# Reviewing a minibinder against a tail assembly chaperone

The starting design is a 64-residue minibinder that lays two helices against its target, a tail assembly chaperone or one domain of it.

Target sequence: MSFKVTLSERLPDFQLPVKFVLPNGVEATFAFTVKALTSSELNATLKNAEKQTGAQFVKSLASGWELEDEFNDENINKLVDSYPAVVGGLISTYTQALAGYRVKN

Starting design: DEDEAEILEALIRAMFRIFRRIIRRYRERNGGGDEEYYKRLVREFERVEKENQKILEELLEEQQ

Here is the predicted structure of the unmutated complex.
């Protein structure tokens, strides 16, 4: 899909595969569909960070996931309760994507 | 681009604080069963936080 620039809409969402480590040392992968947040949206997220629940925080960055389950507060809370490491992976991978990860260029 | 790096640094710090709060709530809601798992989870995330800080420092150095 080509990129569409509008004054009132943000960029299209994209897939973000997140890697995280389980307690037994096994590496797992979980894919979110994430929002391409603008600088002003990132600032808004920062200002609201202390007020957000785990599900609200996930929804501030993501619009969906690879699961067949509905992407809603109830199911997001279940994911976070079962696999808190996946939130850590989401944060790590998302911030690296935003920085335009240039370490080996 | 300096403004981008400063925003990202602040975002990273805030998001790791959010993660620590999520872990604390998880322990409280689920009865605190596997304390070793929680400690390892926090340690792993602190390591990732430090790695992200290094990446941001490298970006700032490249812009000089």
């Amino acid at each position: 899909m080509s990129f569409k620039v509008t004054l009132s809409e943000r960029l299209p969402d994209f897939q973000l595969p997140v890697k995280f480590v389980l307690p037994n040392g096994v590496e797992a992968t979980f894919a979110f569909t994430v929002k391409a947040l603008t600088s002003s949206e990132l600032n808004a997220t920062l200002k609201n960070a202390e007020k957000q629940t785990g599900a609200q925080f996930v929804k501030s960055l993501a619009s969906g996931w690879e699961l067949e389950d509905e992407f809603n507060d109830e199911n997001i809370n279940k994911l976070v309760d079962s696999y808190p490491a996946v939130v850590g992976g989401l944060i790590s991978t998302y911030t690296q994507a935003l920085a335009g990860y240039r370490v080996k260029n | 681009d300096e403004d981008e790096a400063e925003i990202l640094e602040a975002l990273i710090r805030a998001m790791f604080r959010i993660f620590r709060r999520i872990i604390r709530r998880y322990r409280e809601r689920n009865g605190g069963g596997d304390e070793e798992y929680y400690k390892r989870l926090v340690r792993e995330f602190e390591r990732v936080e430090k790695e992200n800080q290094k990446i941001l420092e490298e970006l700032l150095e490249e812009q000089q």

On the binder's first helix, M15, I18 and F19 meet a hydrophobic patch around the target's F57, V87 and I91, while R29 forms a salt bridge with target D81. The second helix runs from target P23 past A85 and S92 to R102. All structures are modelled, and every verdict on binding is a computed prediction, not a measurement.

## 1. Positions 18 and 22

With I to W at position 18 and I to T at position 22, predicted engagement of the target wanes. In the starting design, I18 rests against target A49 and F57, and I22 against G54. The mutant has no reliable pose. Extra bulk or added polarity could disturb this patch, but the two cannot be separated.

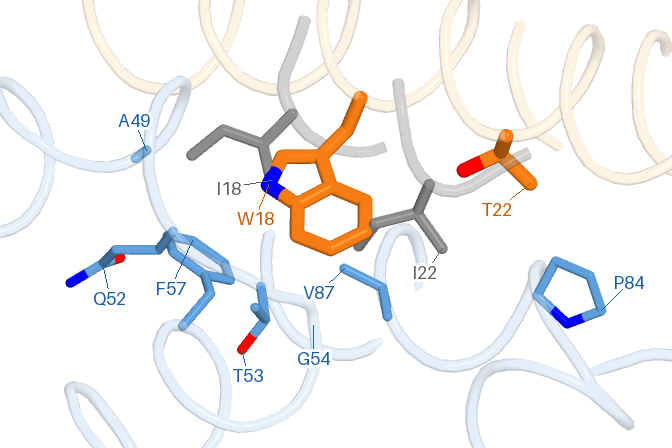
I to W at position 18 and I to T at position 22 near target A49, G54 and F57, with old side chains gray, new ones orange and target residues blue. In every panel, a dashed line is a polar contact in that particular model; the text counts only contacts that most of the models share.

## 2. Positions 12 and 41

Changing I to L at position 12 and L to I at position 41 leaves predicted affinity about the same. The new side chains keep their target partners, T95 and A85 respectively, although binder N52 loses its hydrogen bond to T95. Both sites seem to accept a reshaped aliphatic group. The starting design stays.

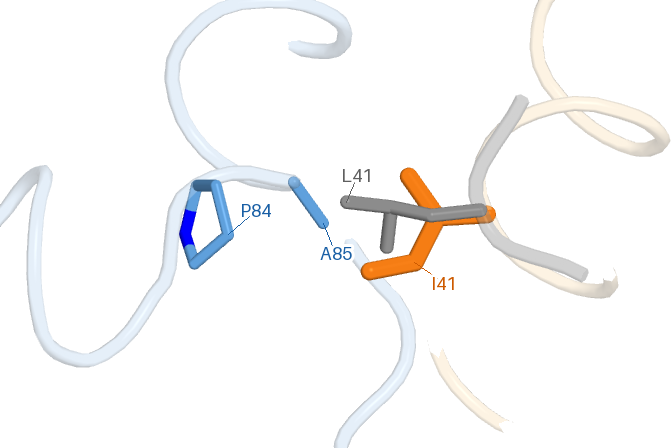
L to I at position 41 beside target P84 and A85.

## 3. Position 26

The mutant with Y to W at position 26 is modelled as an improved binder. Like tyrosine, tryptophan hydrogen-bonds to the backbone of target D81 and lies against P84, though it no longer packs against D81. Binder Y37 now reaches P84 too. The broader ring may suit the proline's nonpolar face. This becomes the best design so far.

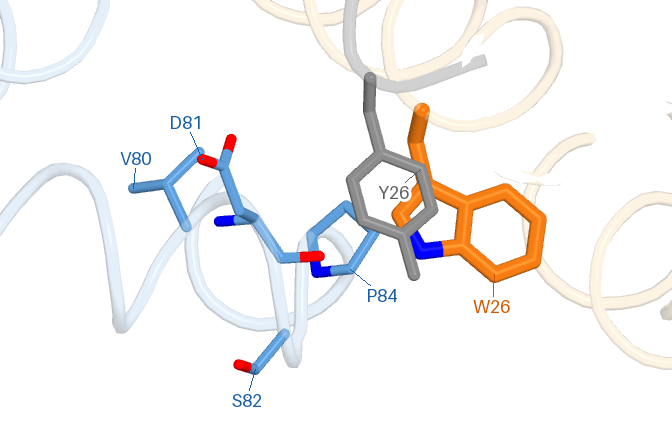
Y to W at position 26 near target D81 and P84.

## 4. Position 11

Following L to S at position 11, the target is predicted to be bound better than by the best design so far. Leucine touches target L42, T45 and L46. Serine keeps L42 and adds a hydrogen bond to the backbone of N43, while binder A14 and M15 move onto L46. A small polar residue plausibly lets the helix settle more closely. The mutation is kept.

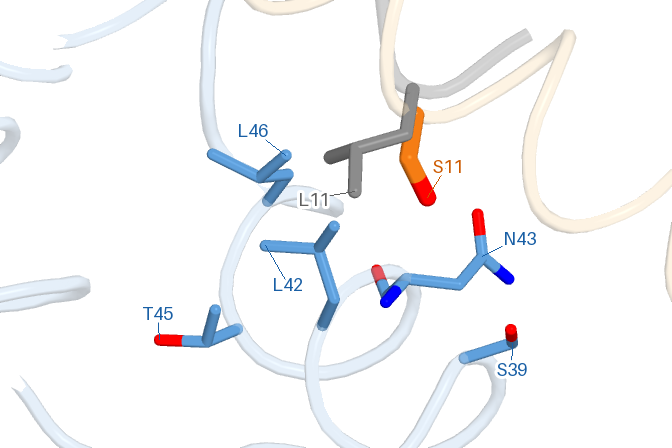
L to S at position 11 among target L42, N43, T45 and L46.

## 5. Positions 4 and 59

With E to L at position 4 and L to K at position 59, predicted engagement falls sharply. Before, E4 forms a salt bridge with target R102, and L59 grazes R102 and V103. The mutant cannot be placed with confidence. Removing a negative charge while adding a positive one near an arginine may be unfavorable. Neither mutation is kept.

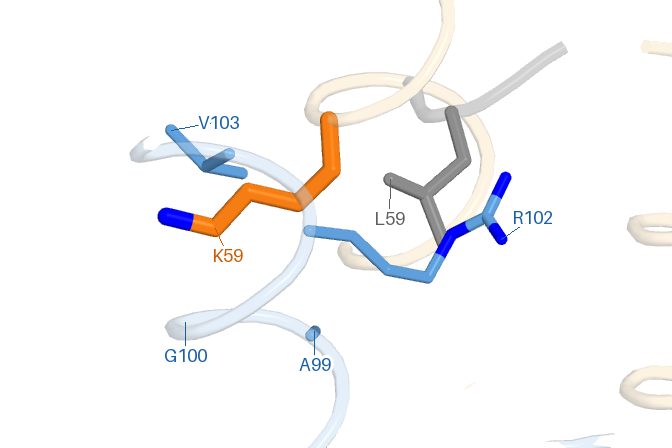
L to K at position 59 near target R102 and V103, with the mutant laid onto the earlier design's pose.

## 6. Positions 4, 7 and 22

Together, E to D at position 4, I to Q at position 7 and I to V at position 22 increase predicted affinity. Aspartate preserves the salt bridge to target R102. Position 7 moves from target S39 and N43 to S40, a polar setting that may suit glutamine. Valine keeps target P84 and V87 but lets go of V80. No single mutation can take the credit, and all three carry forward.

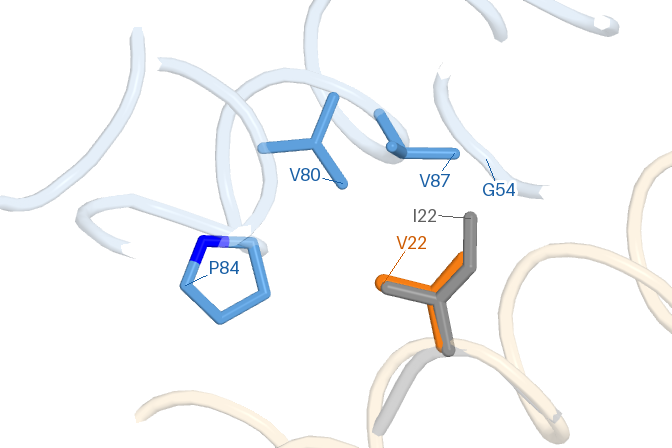
I to V at position 22 near target V80, P84 and V87.

## 7. Position 29

The mutant with R to K at position 29 is predicted to bind about as well as the best design so far. Arginine's salt bridge to target D81 gives way to a glancing lysine contact, which suggests the bridge contributes little. Arginine stays.

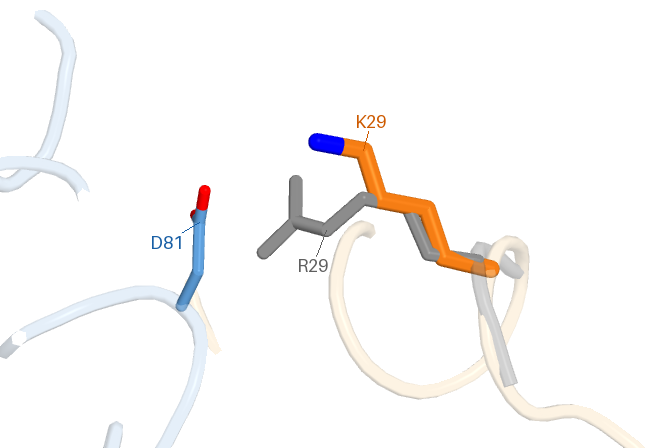
R to K at position 29 beside target D81.

## 8. Positions 41, 51 and 55

Following L to S at position 41, E to S at position 51 and I to V at position 55, the target is expected to be bound less well. S41 loses leucine's hold on target P84 and A85. S51 only brushes target S92, whereas glutamate hydrogen-bonds to S92 and Q96. V55 keeps target T95 and Q96. The serines may be too short to reach, and the mutant is set aside.

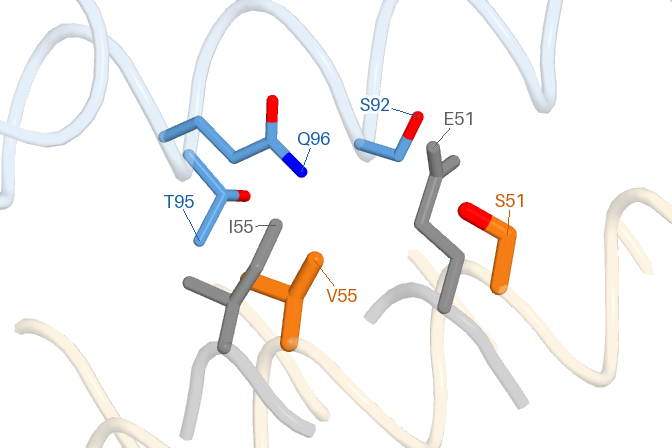
I to V at position 55 and E to S at position 51 near target S92, T95 and Q96, with the old binder laid onto the new pose.

## 9. Positions 8, 15 and 17

With L to E at position 8, M to A at position 15 and R to H at position 17, modelled engagement drops steeply. Originally, L8 skims target L42 and L98, M15 nestles among L46, F57 and I91, and R17 pairs with E50. No dependable pose emerges for the mutant. A charge near leucines, an emptied hydrophobic site and a lost salt bridge could each contribute. None of the mutations is kept.

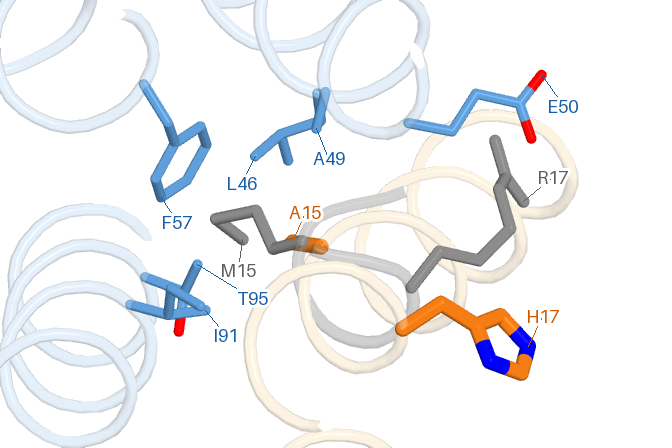
M to A at position 15 and R to H at position 17 near target L46, E50, F57 and I91.

## 10. Position 4

Changing D to A at position 4 does not appreciably alter predicted affinity. The salt bridge to target R102 disappears, and alanine just grazes S39. The bridge thus looks dispensable, so its loss alone is unlikely to explain mutant 5. Aspartate stays.

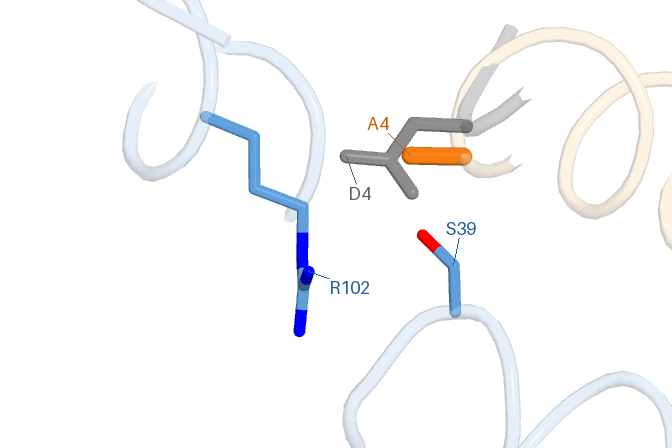
D to A at position 4 near target S39 and R102.

## 11. Position 62

The mutant with E to L at position 62 is modelled as roughly equivalent to the best design so far. Neither side chain makes lasting contact with the target, so the added hydrophobic surface apparently has nothing to grip. Glutamate stays.

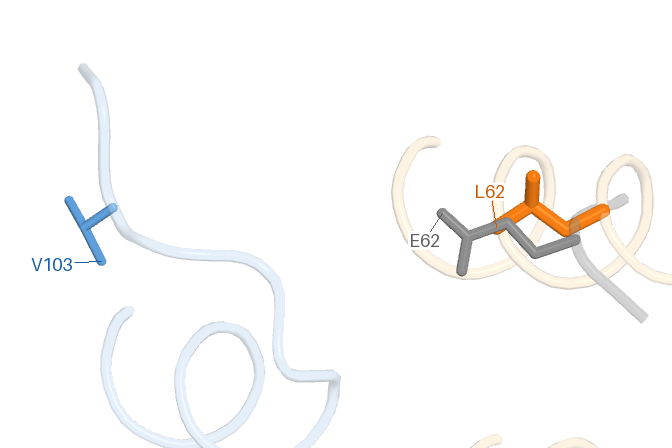
E to L at position 62 with target V103.

## 12. Positions 5 and 44

Following A to V at position 5 and E to Q at position 44, the target is predicted to be bound better. Neither original residue has a steady target partner. V5 only brushes target R102, while Q44 hydrogen-bonds to the backbone of A85 and lies against A85 and G88. An amide can donate to a backbone carbonyl where a carboxylate cannot, which may help, though neither mutation is tested alone. Both carry forward.

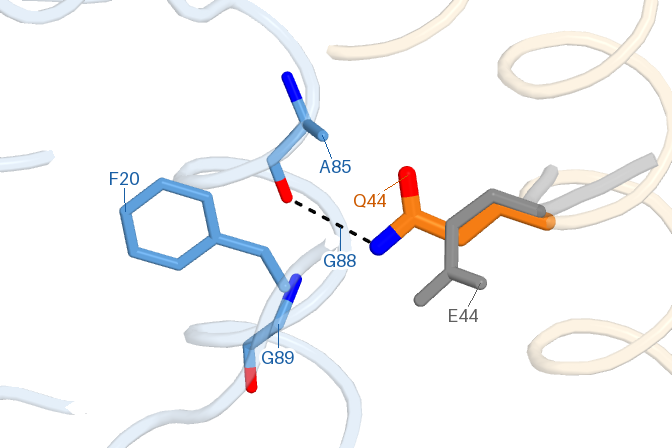
E to Q at position 44 near target A85 and G88.

## 13. Positions 11 and 18

With S to F at position 11 and I to F at position 18, predicted engagement weakens. F11 gives up serine's hydrogen bond to the target N43 backbone and touches L42, T45 and Y94. F18 keeps target Q52 and F57, loses A49 and adds T53, G54 and V87. Binder M15 leaves target L46, so the rings may displace their neighbors. The pair is not adopted.

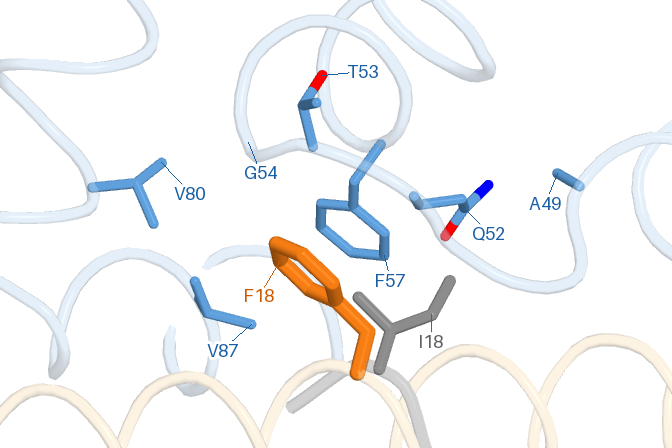
I to F at position 18 among target Q52, T53, G54, F57 and V87.

## 14. Positions 48, 59 and 63

Together, V to Y at position 48, L to Q at position 59 and Q to E at position 63 decrease predicted affinity. Tyrosine extends valine's contact with target S92 to G88 and G89. Q59 hydrogen-bonds to target R102 in place of leucine's packing, and position 63 remains marginal there. Binder Q44 loses G88 and E51 loses its bond to S92, perhaps through crowding by the tyrosine. None of the mutations is kept.

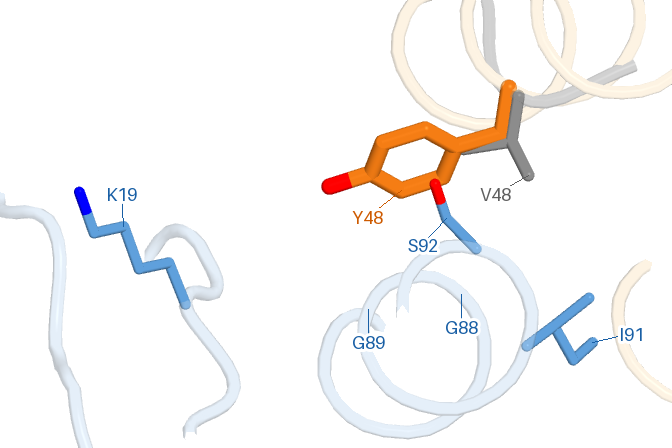
V to Y at position 48 near target G88, G89 and S92.

## 15. Position 11

The mutant with only S to F at position 11 is modelled as a poorer binder. The ring touches target L42, T45, L46, Y94 and L98, but the hydrogen bond to the N43 backbone is gone. Binder Q7 shifts off target S40, and A14 leaves L46. As with leucine, bulk here appears to cost more than its packing returns. Serine stays.

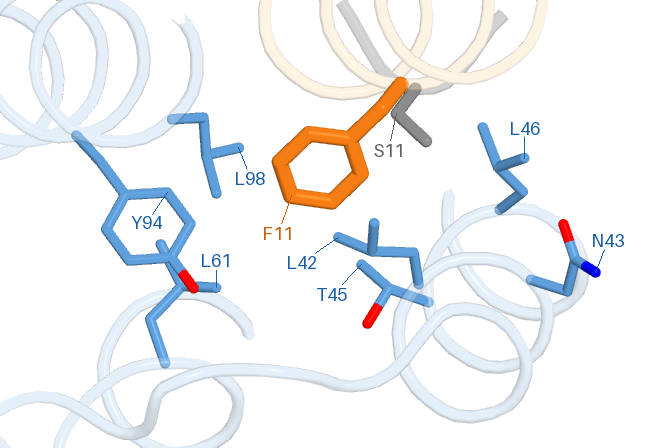
S to F at position 11 among target L42, N43, L46, Y94 and L98.

## 16. Position 18

Following I to F at position 18 alone, the target is expected to be bound about as well as by the best design so far. Phenylalanine keeps target A49, Q52 and F57 and adds T53, G54 and V87. Binder V22 loses V87 and R21 loses its hydrogen bond to the A49 backbone, possibly cancelling the gain. This points to position 11 as the main liability in mutant 13. Isoleucine stays.

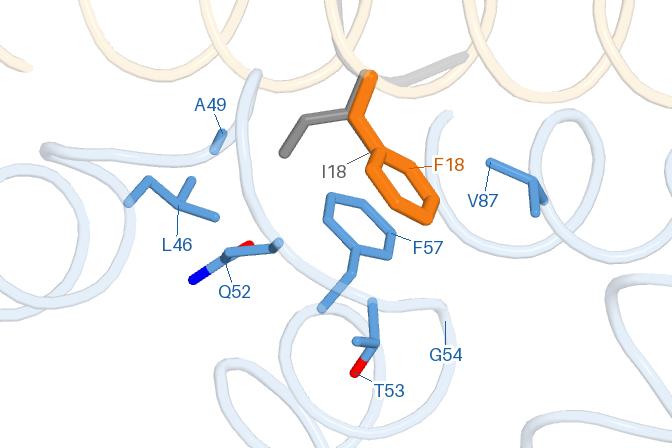
I to F at position 18 among target A49, Q52, G54, F57 and V87.

## What this target wants

Mutant 12 is the best design overall, with a confidently modelled interface and far better predicted binding than the start. It carries the new residues D4, V5, Q7, S11, V22, W26 and Q44.

Final design: DEDDVEQLEASIRAMFRIFRRVIRRWRERNGGGDEEYYKRLVRQFERVEKENQKILEELLEEQQ

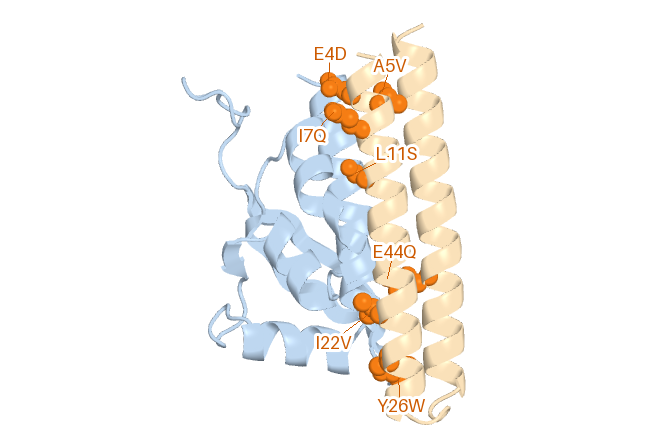
The whole final complex, with the target pale blue, the binder pale orange and side chains that differ from the start as orange spheres.

The predictions favor a hydrophobic center, with binder M15, I18, F19 and V22 covering the target surface around L46, F57, V87 and I91. Position 18 also accepts phenylalanine. The clearest individual preferences are tryptophan at position 26, against target P84, and serine at position 11, beside the N43 backbone.

Evidence from grouped mutations is less certain. It favors an aliphatic residue at position 41 against target A85, glutamine at positions 7 and 44, and keeping E51 within reach of target S92. The salt bridges from positions 4 and 29 each appear optional.

The predictions argue against large hydrophobic residues at position 11, despite their extra packing. They also counsel caution with changes seen only in weaker combinations, including tryptophan at 18, threonine at 22, alanine at 15, serine at 41 or 51, tyrosine at 48 and lysine at 59.